Researcher: The target is a PqqD family protein from Halieaceae: MDLDQLISLSPKVISQEIAGETVILDLQSECYFGLDAVGSRIWQLIREDASLRTIRDTLLEEYEVEEAQLLSDLEALLADARQRGLITLHRAPHTTDQTHN

The starting nanobody, numbered sequentially along its chain, is: QVQLQESGGGLVQAGGSLRLSCAASGSISRNSETTWYRQAPGKQREWVATMLSMNMMAYASSVEGRFTLSRDNAKNTVYLQMNSLKPEDTAVYYCNLDTDGVDYWGQGTQVTVSS

Here is the predicted structure of the unmutated complex.
């Protein structure tokens, strides 16, 4: 897993958190997706523009879990979300070129 | 090899609830996906819901808001909680496990919803 990857939410989804769980409606496919408490926390961090590194660090602090298992679960969630078109993963040019703007 | 056991089906009145279980025996990969399908007599098999990852689930629009997936990793079991059941939900429900590119199927559990 490349912790320097950036995550973008699809503009075609609507999400709502209820009682610590998240419901996601994909407006293009009209499918519903659900996230449990941990998945909801990850989704919230993505909405707040957290890096993968920040997400990892935050979850290690908030949950009693080994880093290897956390990264495996995080990678699986992101792969599923990407496959379903809910997010895109990309590597920003981390040179200062975009910040030169 | 993996074997799947569905359970929890039965007869229920419209508006009622049932919880289906799909229990896996054997070693399963963390890459596994568990999917519920259903098939009514004379109809094609219909996708219902998929446990995509440990934290993410997908649902068909026909069961919107009425069905919920959950998992008990200690028991290698995925549950389908079915609320607000309608006669249209009457079917044999099948569990499919895709682990490492290999599909396993249960024998199905009958759900009958009377009006």

Modeller: Every structure and every effect on binding discussed here is computed, not measured.

Researcher: What happens with M57Y and Y59N, in the binder's CDR2?

Modeller: The modelled interface deteriorates. Both positions keep their backbone hydrogen bonds to the target strand, at Gly34 and Tyr32, but Asn59 lacks the old ring's packing against Tyr32. The binder's Met56 also loses touch with target Phe33 and Ala81. Lost packing may be the cost, though either mutation could be responsible. The starting design remains the reference.

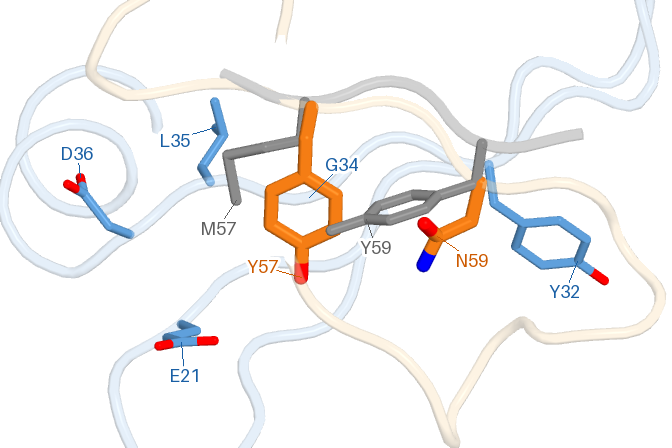
M57Y and Y59N near target Tyr32 and Gly34, with old side chains gray, new ones orange and target residues blue. Here and below, any dashes link polar atoms that lie close in one sampled model; the text counts only contacts that most of the models share.

Researcher: And N55H, in the same loop?

Modeller: This improves the modelled interface and becomes the reference. Like asparagine, histidine hydrogen-bonds to target Asp36, alongside a backbone pairing, but it lies against Val38 instead of Gly39. The ring plausibly offers more packing surface while preserving the polar bond.

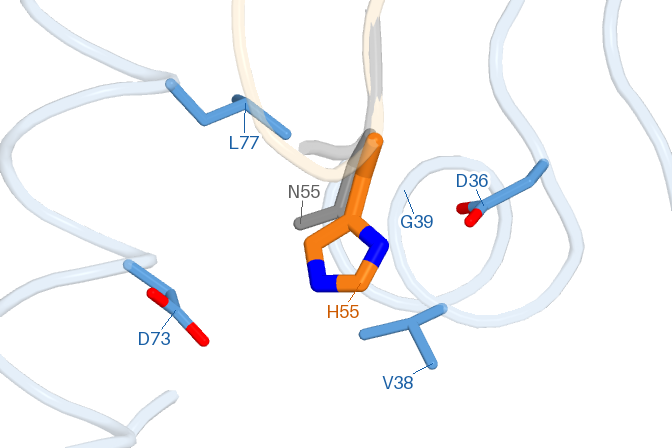
N55H with target Asp36, Val38 and Gly39.

Researcher: What about M56Q with Y59F?

Modeller: The modelled interface deteriorates sharply, and the binder has no reliable placement. In the reference, Met56 sits among target Phe33, Leu35, Ala81 and Leu86. A polar amide probably suits that hydrophobic pocket poorly, although Tyr59 loses its hydroxyl in the same mutant.

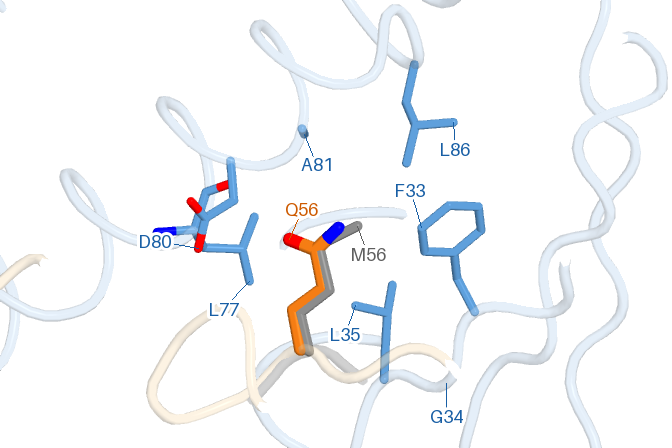
M56Q with target Phe33, Leu35, Ala81 and Leu86.

Researcher: How do L52Y and S53M fare together?

Modeller: They make the modelled interface deteriorate. Tyr52 gains a hydrogen bond to target Arg84 but gives up leucine's contact with Phe33, which the binder's Met56 also loses. Met53 rests on target Ala76 just as serine does, so its bulk finds no new partner. The two effects cannot be separated here.

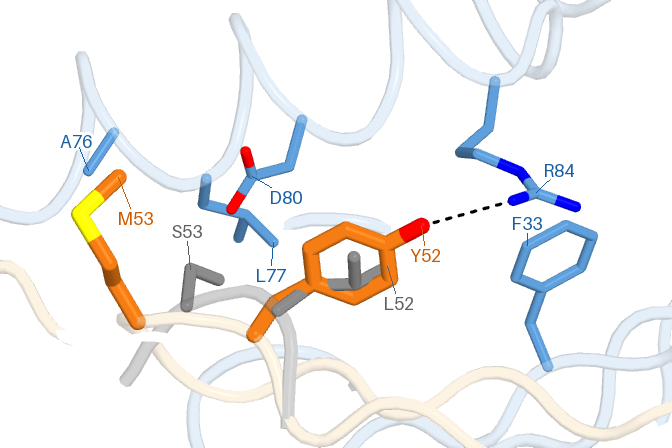
L52Y and S53M with target Phe33, Ala76, Asp80 and Arg84.

Researcher: What does R30D do in CDR1?

Modeller: The modelled interface deteriorates. Arg30 lies against target Gln69 and forms a salt bridge with Asp73, whereas Asp30 makes no lasting contact. A short, negative side chain presumably cannot reach as far and is unwelcome near another carboxylate.

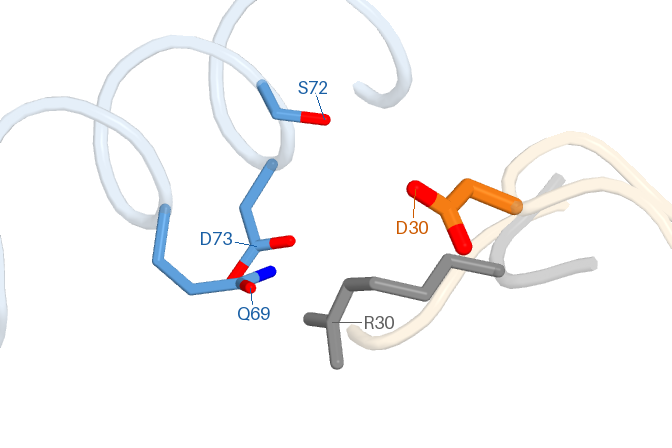
R30D with target Gln69, Ser72 and Asp73.

Researcher: And M56K with Y59S?

Modeller: There is a large deterioration in the modelled interface, and the binder's position becomes uncertain. Lysine would bring a charge into methionine's hydrophobic pocket, while serine removes the ring that lies against target Tyr32. Both could contribute.

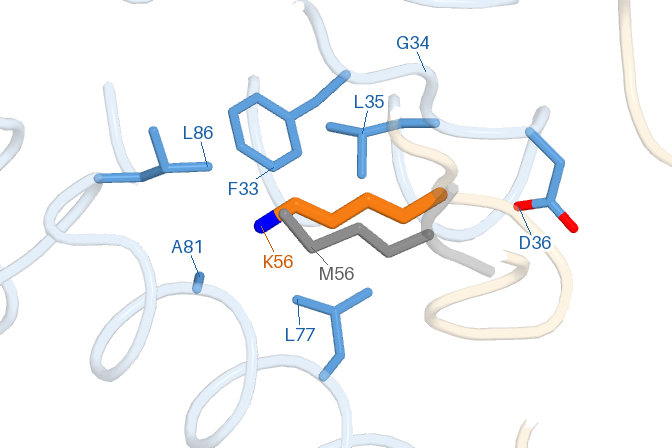
M56K, overlaid on the reference pose, with target Phe33, Leu35 and Leu86.

Researcher: Next, S53N and A58E?

Modeller: With these the modelled interface improves, and both join the reference. Asn53 keeps serine's contact with target Ala76, reaches Leu77 and hydrogen-bonds to Asp80. Glu58 stays against target Phe33, as alanine does, and adds a salt bridge to Arg84. Each appears to complement a charge on the target helix, so the credit stays with the pair.

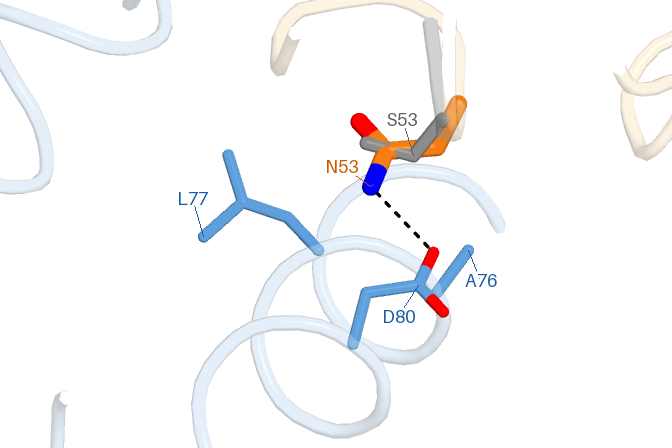
S53N with target Ala76, Leu77 and Asp80.

Researcher: What follows from N53Y and M56R?

Modeller: The modelled interface deteriorates severely, leaving no trustworthy pose. Tyrosine replaces the compact amide bonded to target Asp80, and arginine puts a bulky charged group where methionine meets Phe33 and Leu35. Crowding or charge burial could explain it.

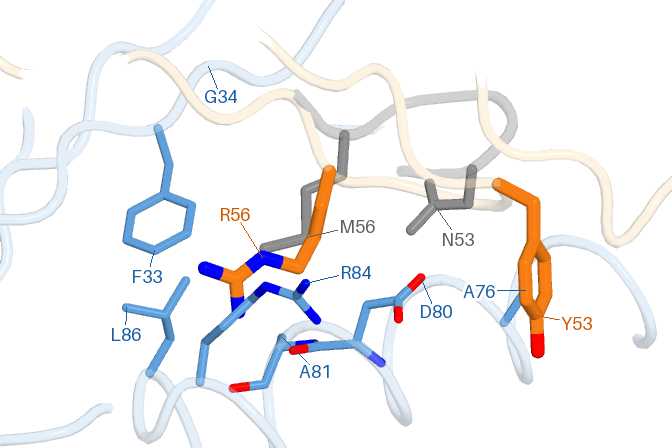
N53Y and M56R, overlaid on the reference pose, with target Phe33, Ala76, Asp80 and Ala81.

Researcher: How about H55F with E58L?

Modeller: That pair makes the modelled interface deteriorate. Phe55 keeps the backbone pairing with target Asp36 and spreads onto Ile42, Asp73 and Leu77, but cannot make histidine's side-chain hydrogen bond. Leu58 touches target Cys31 and Phe33 but forfeits the Arg84 salt bridge. The added hydrophobic contact apparently fails to repay the polar losses.

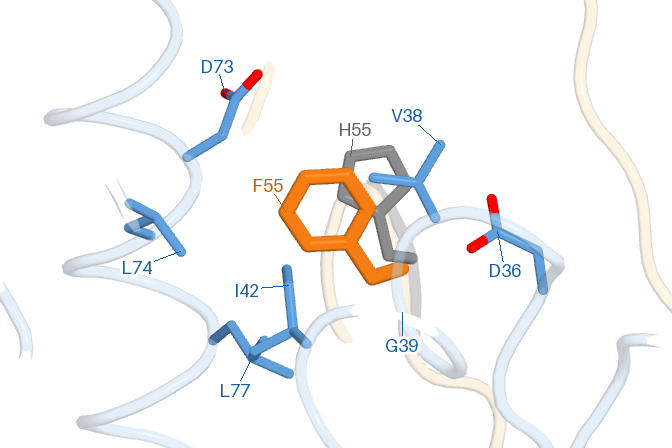
H55F with target Asp36, Val38, Ile42 and Leu77.

Researcher: What does R30D do on the current reference?

Modeller: Again the modelled interface deteriorates. Here Arg30 hydrogen-bonds to target Gln69 as well as pairing with Asp73, and aspartate holds on to neither. The CDR2 changes do not seem to make this arginine dispensable.

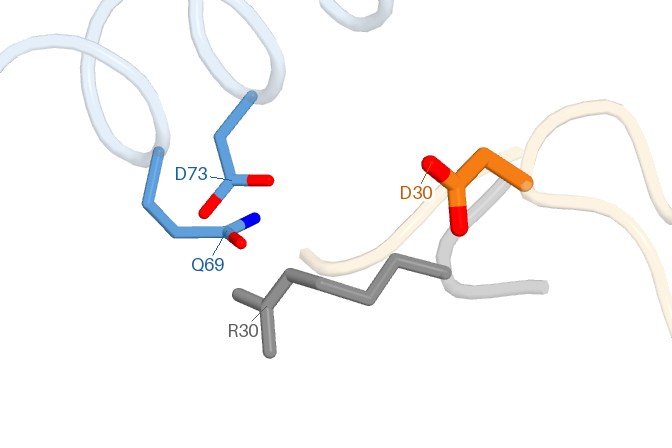
R30D with target Gln69 and Asp73.

Researcher: And L52A alone?

Modeller: The modelled interface deteriorates greatly. Leu52 rests against target Arg84, while alanine only grazes it and Asp80. The binder's Met56 also shifts away from target Phe33. This suggests that position 52 needs enough bulk to reach the helix, and perhaps to support the neighbouring pocket contact.

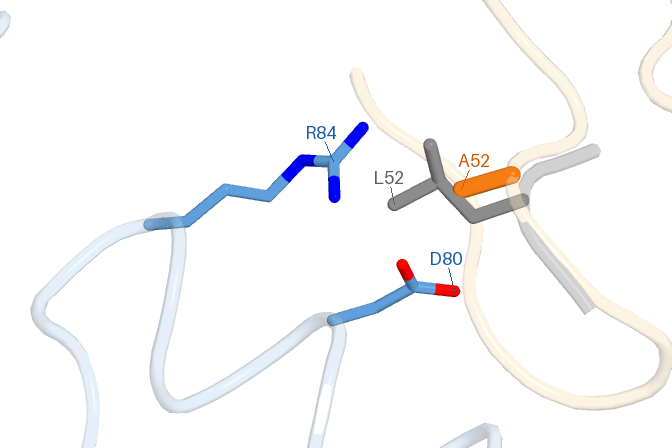
L52A with target Asp80 and Arg84.

Researcher: What about L52Y with M56L?

Modeller: The modelled interface improves, making this the reference. Tyr52 covers target Asp80 as well as Arg84. Leu56 retains methionine's contacts with Phe33, Leu35, Asp80 and Ala81 and adds Leu86. The binder's Asn31 and His55 also gain packing, although Glu58 loses its salt bridge. Since L52Y fares differently alongside S53M, its partner or background seems to matter, and neither mutation can claim the gain alone.

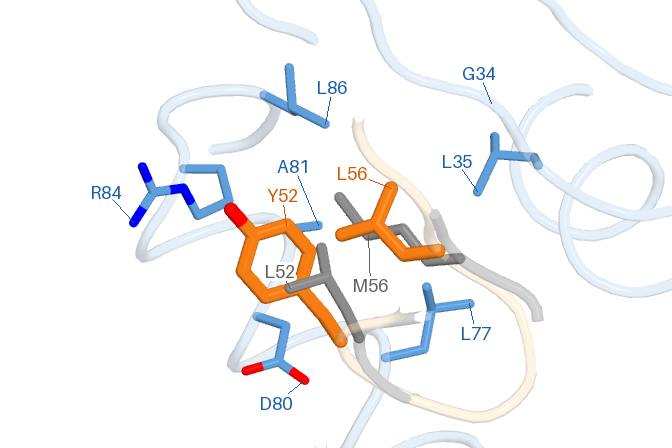
L52Y and M56L with target Leu35, Asp80, Ala81, Arg84 and Leu86.

Researcher: Then Y52I?

Modeller: It causes the modelled interface to deteriorate. Isoleucine touches the same target residues, Asp80 and Arg84, so the direct contacts do not explain why. The binder's Asn31, Met54 and His55 each lose some packing, hinting that the ring helps seat the surrounding loops.

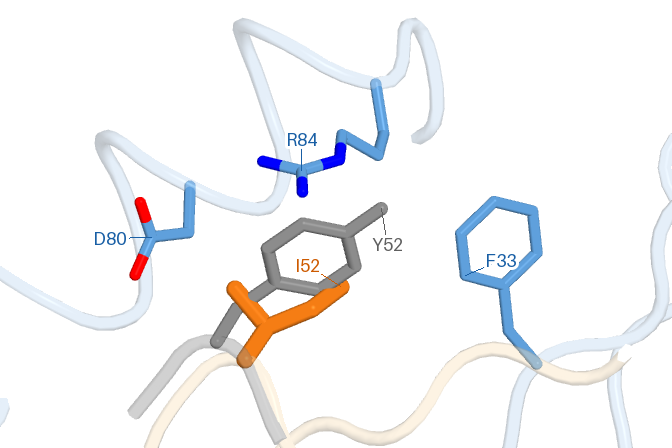
Y52I with target Phe33, Asp80 and Arg84.

Researcher: How do N53D and H55R behave?

Modeller: Together they bring a steep deterioration of the modelled interface. Asp53 loses asparagine's packing and hydrogen bond, and sets a negative charge beside target Asp80. Arg55 forms salt bridges with target Asp36 and Asp73 but loses histidine's contact with Leu77. Repulsion at position 53 is a plausible cause, though arginine may share the blame.

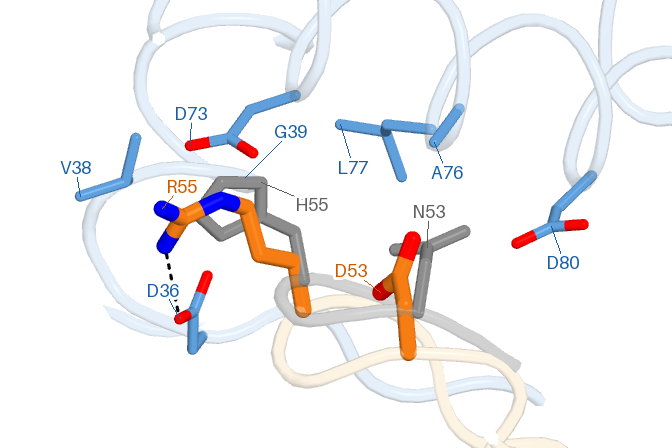
N53D and H55R with target Asp36, Asp73, Leu77 and Asp80.

Researcher: And L56T?

Modeller: The modelled interface deteriorates drastically, with no dependable pose. This mutation stands alone, so it shows how much rests on position 56. Threonine is shorter and more polar than leucine, and probably cannot fill the pocket between target Phe33, Leu35, Ala81 and Leu86.

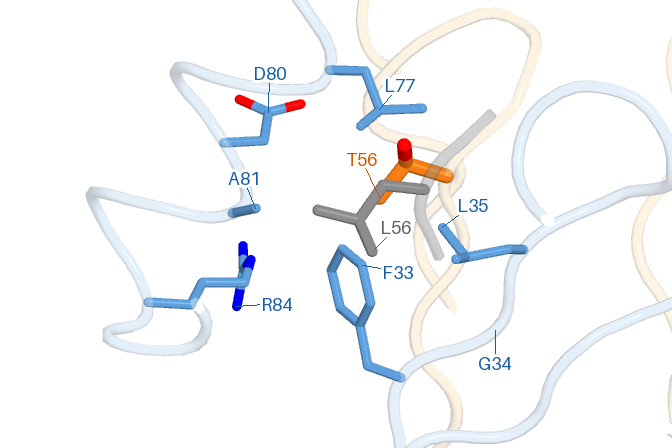
L56T with target Phe33, Leu35, Leu77 and Ala81.

Researcher: What about L56R with Y59N?

Modeller: The modelled interface again deteriorates heavily, and the binder finds no convincing position. Tyr59 contacts target Tyr32 only through its backbone in this reference, and the earlier mutant carrying Y59N still docks. That makes arginine in the hydrophobic pocket the likelier cause.

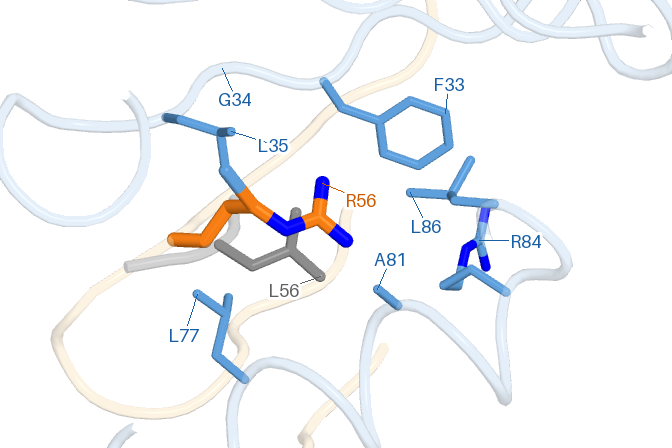
L56R with target Phe33, Leu35, Ala81 and Leu86.

Researcher: What does Y52K do?

Modeller: A large deterioration of the modelled interface follows. Lysine still touches target Asp80, but replaces tyrosine's packing on Arg84 with a nearby positive charge. The binder's Glu58 regains its salt bridge without rescuing the mutant. Repulsion and the missing ring probably both count.

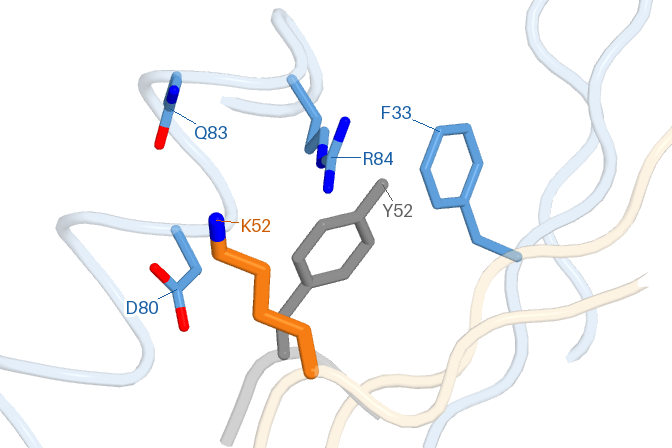
Y52K with target Asp80 and Arg84.

Researcher: And R30H with Y59F?

Modeller: The modelled interface deteriorates. His30 only brushes target Gln69 and Ser72, losing arginine's salt bridge to Asp73, while Phe59 keeps the backbone bond to Tyr32. This points toward position 30, since histidine is shorter and mostly uncharged, though the mutations are not separated.

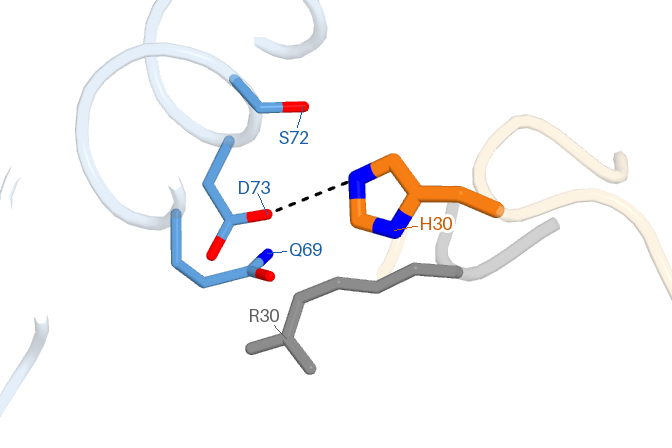
R30H with target Gln69, Ser72 and Asp73.

Researcher: Which design comes out best overall?

Modeller: The reference carrying L52Y, S53N, N55H, M56L and A58E. Its modelled interface is confidently predicted and greatly improved over the start. Its sequence is: QVQLQESGGGLVQAGGSLRLSCAASGSISRNSETTWYRQAPGKQREWVATMYNMHLMEYASSVEGRFTLSRDNAKNTVYLQMNSLKPEDTAVYYCNLDTDGVDYWGQGTQVTVSS

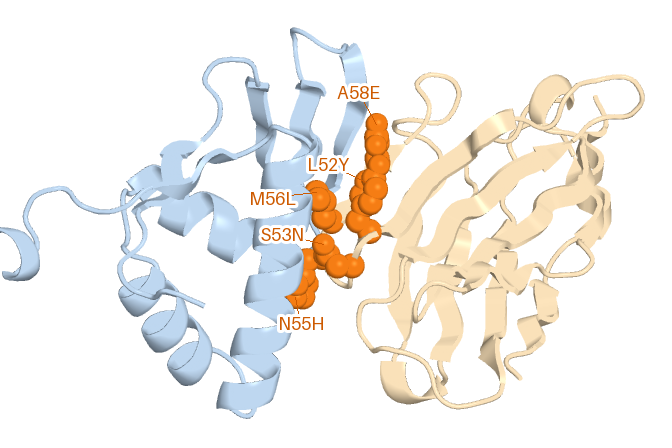
The final complex, with the target pale blue, the binder pale orange and the side chains that differ from the start as orange spheres.

Researcher: So what does this target want from a binder?

Modeller: The predictions favor a CDR2 whose backbone pairs with target Tyr32, Gly34 and Asp36 through binder positions 59, 57 and 55. Position 56 anchors it, with leucine or methionine in the pocket around target Phe33, Leu35, Ala81 and Leu86. Every mutant with a polar or charged residue there loses its pose.

Around that anchor, they favor a large, uncharged side chain at 52, tyrosine in the best design, against target Asp80 and Arg84. Asparagine at 53 and histidine at 55 combine packing with hydrogen bonds to target Asp80 and Asp36 respectively, and arginine at 30 pairs with Asp73. Glutamate at 58 is less certain, since its salt bridge comes and goes. The predictions argue against shrinking position 52, giving up Arg30, or placing like charges beside target Asp73, Asp80 or Arg84.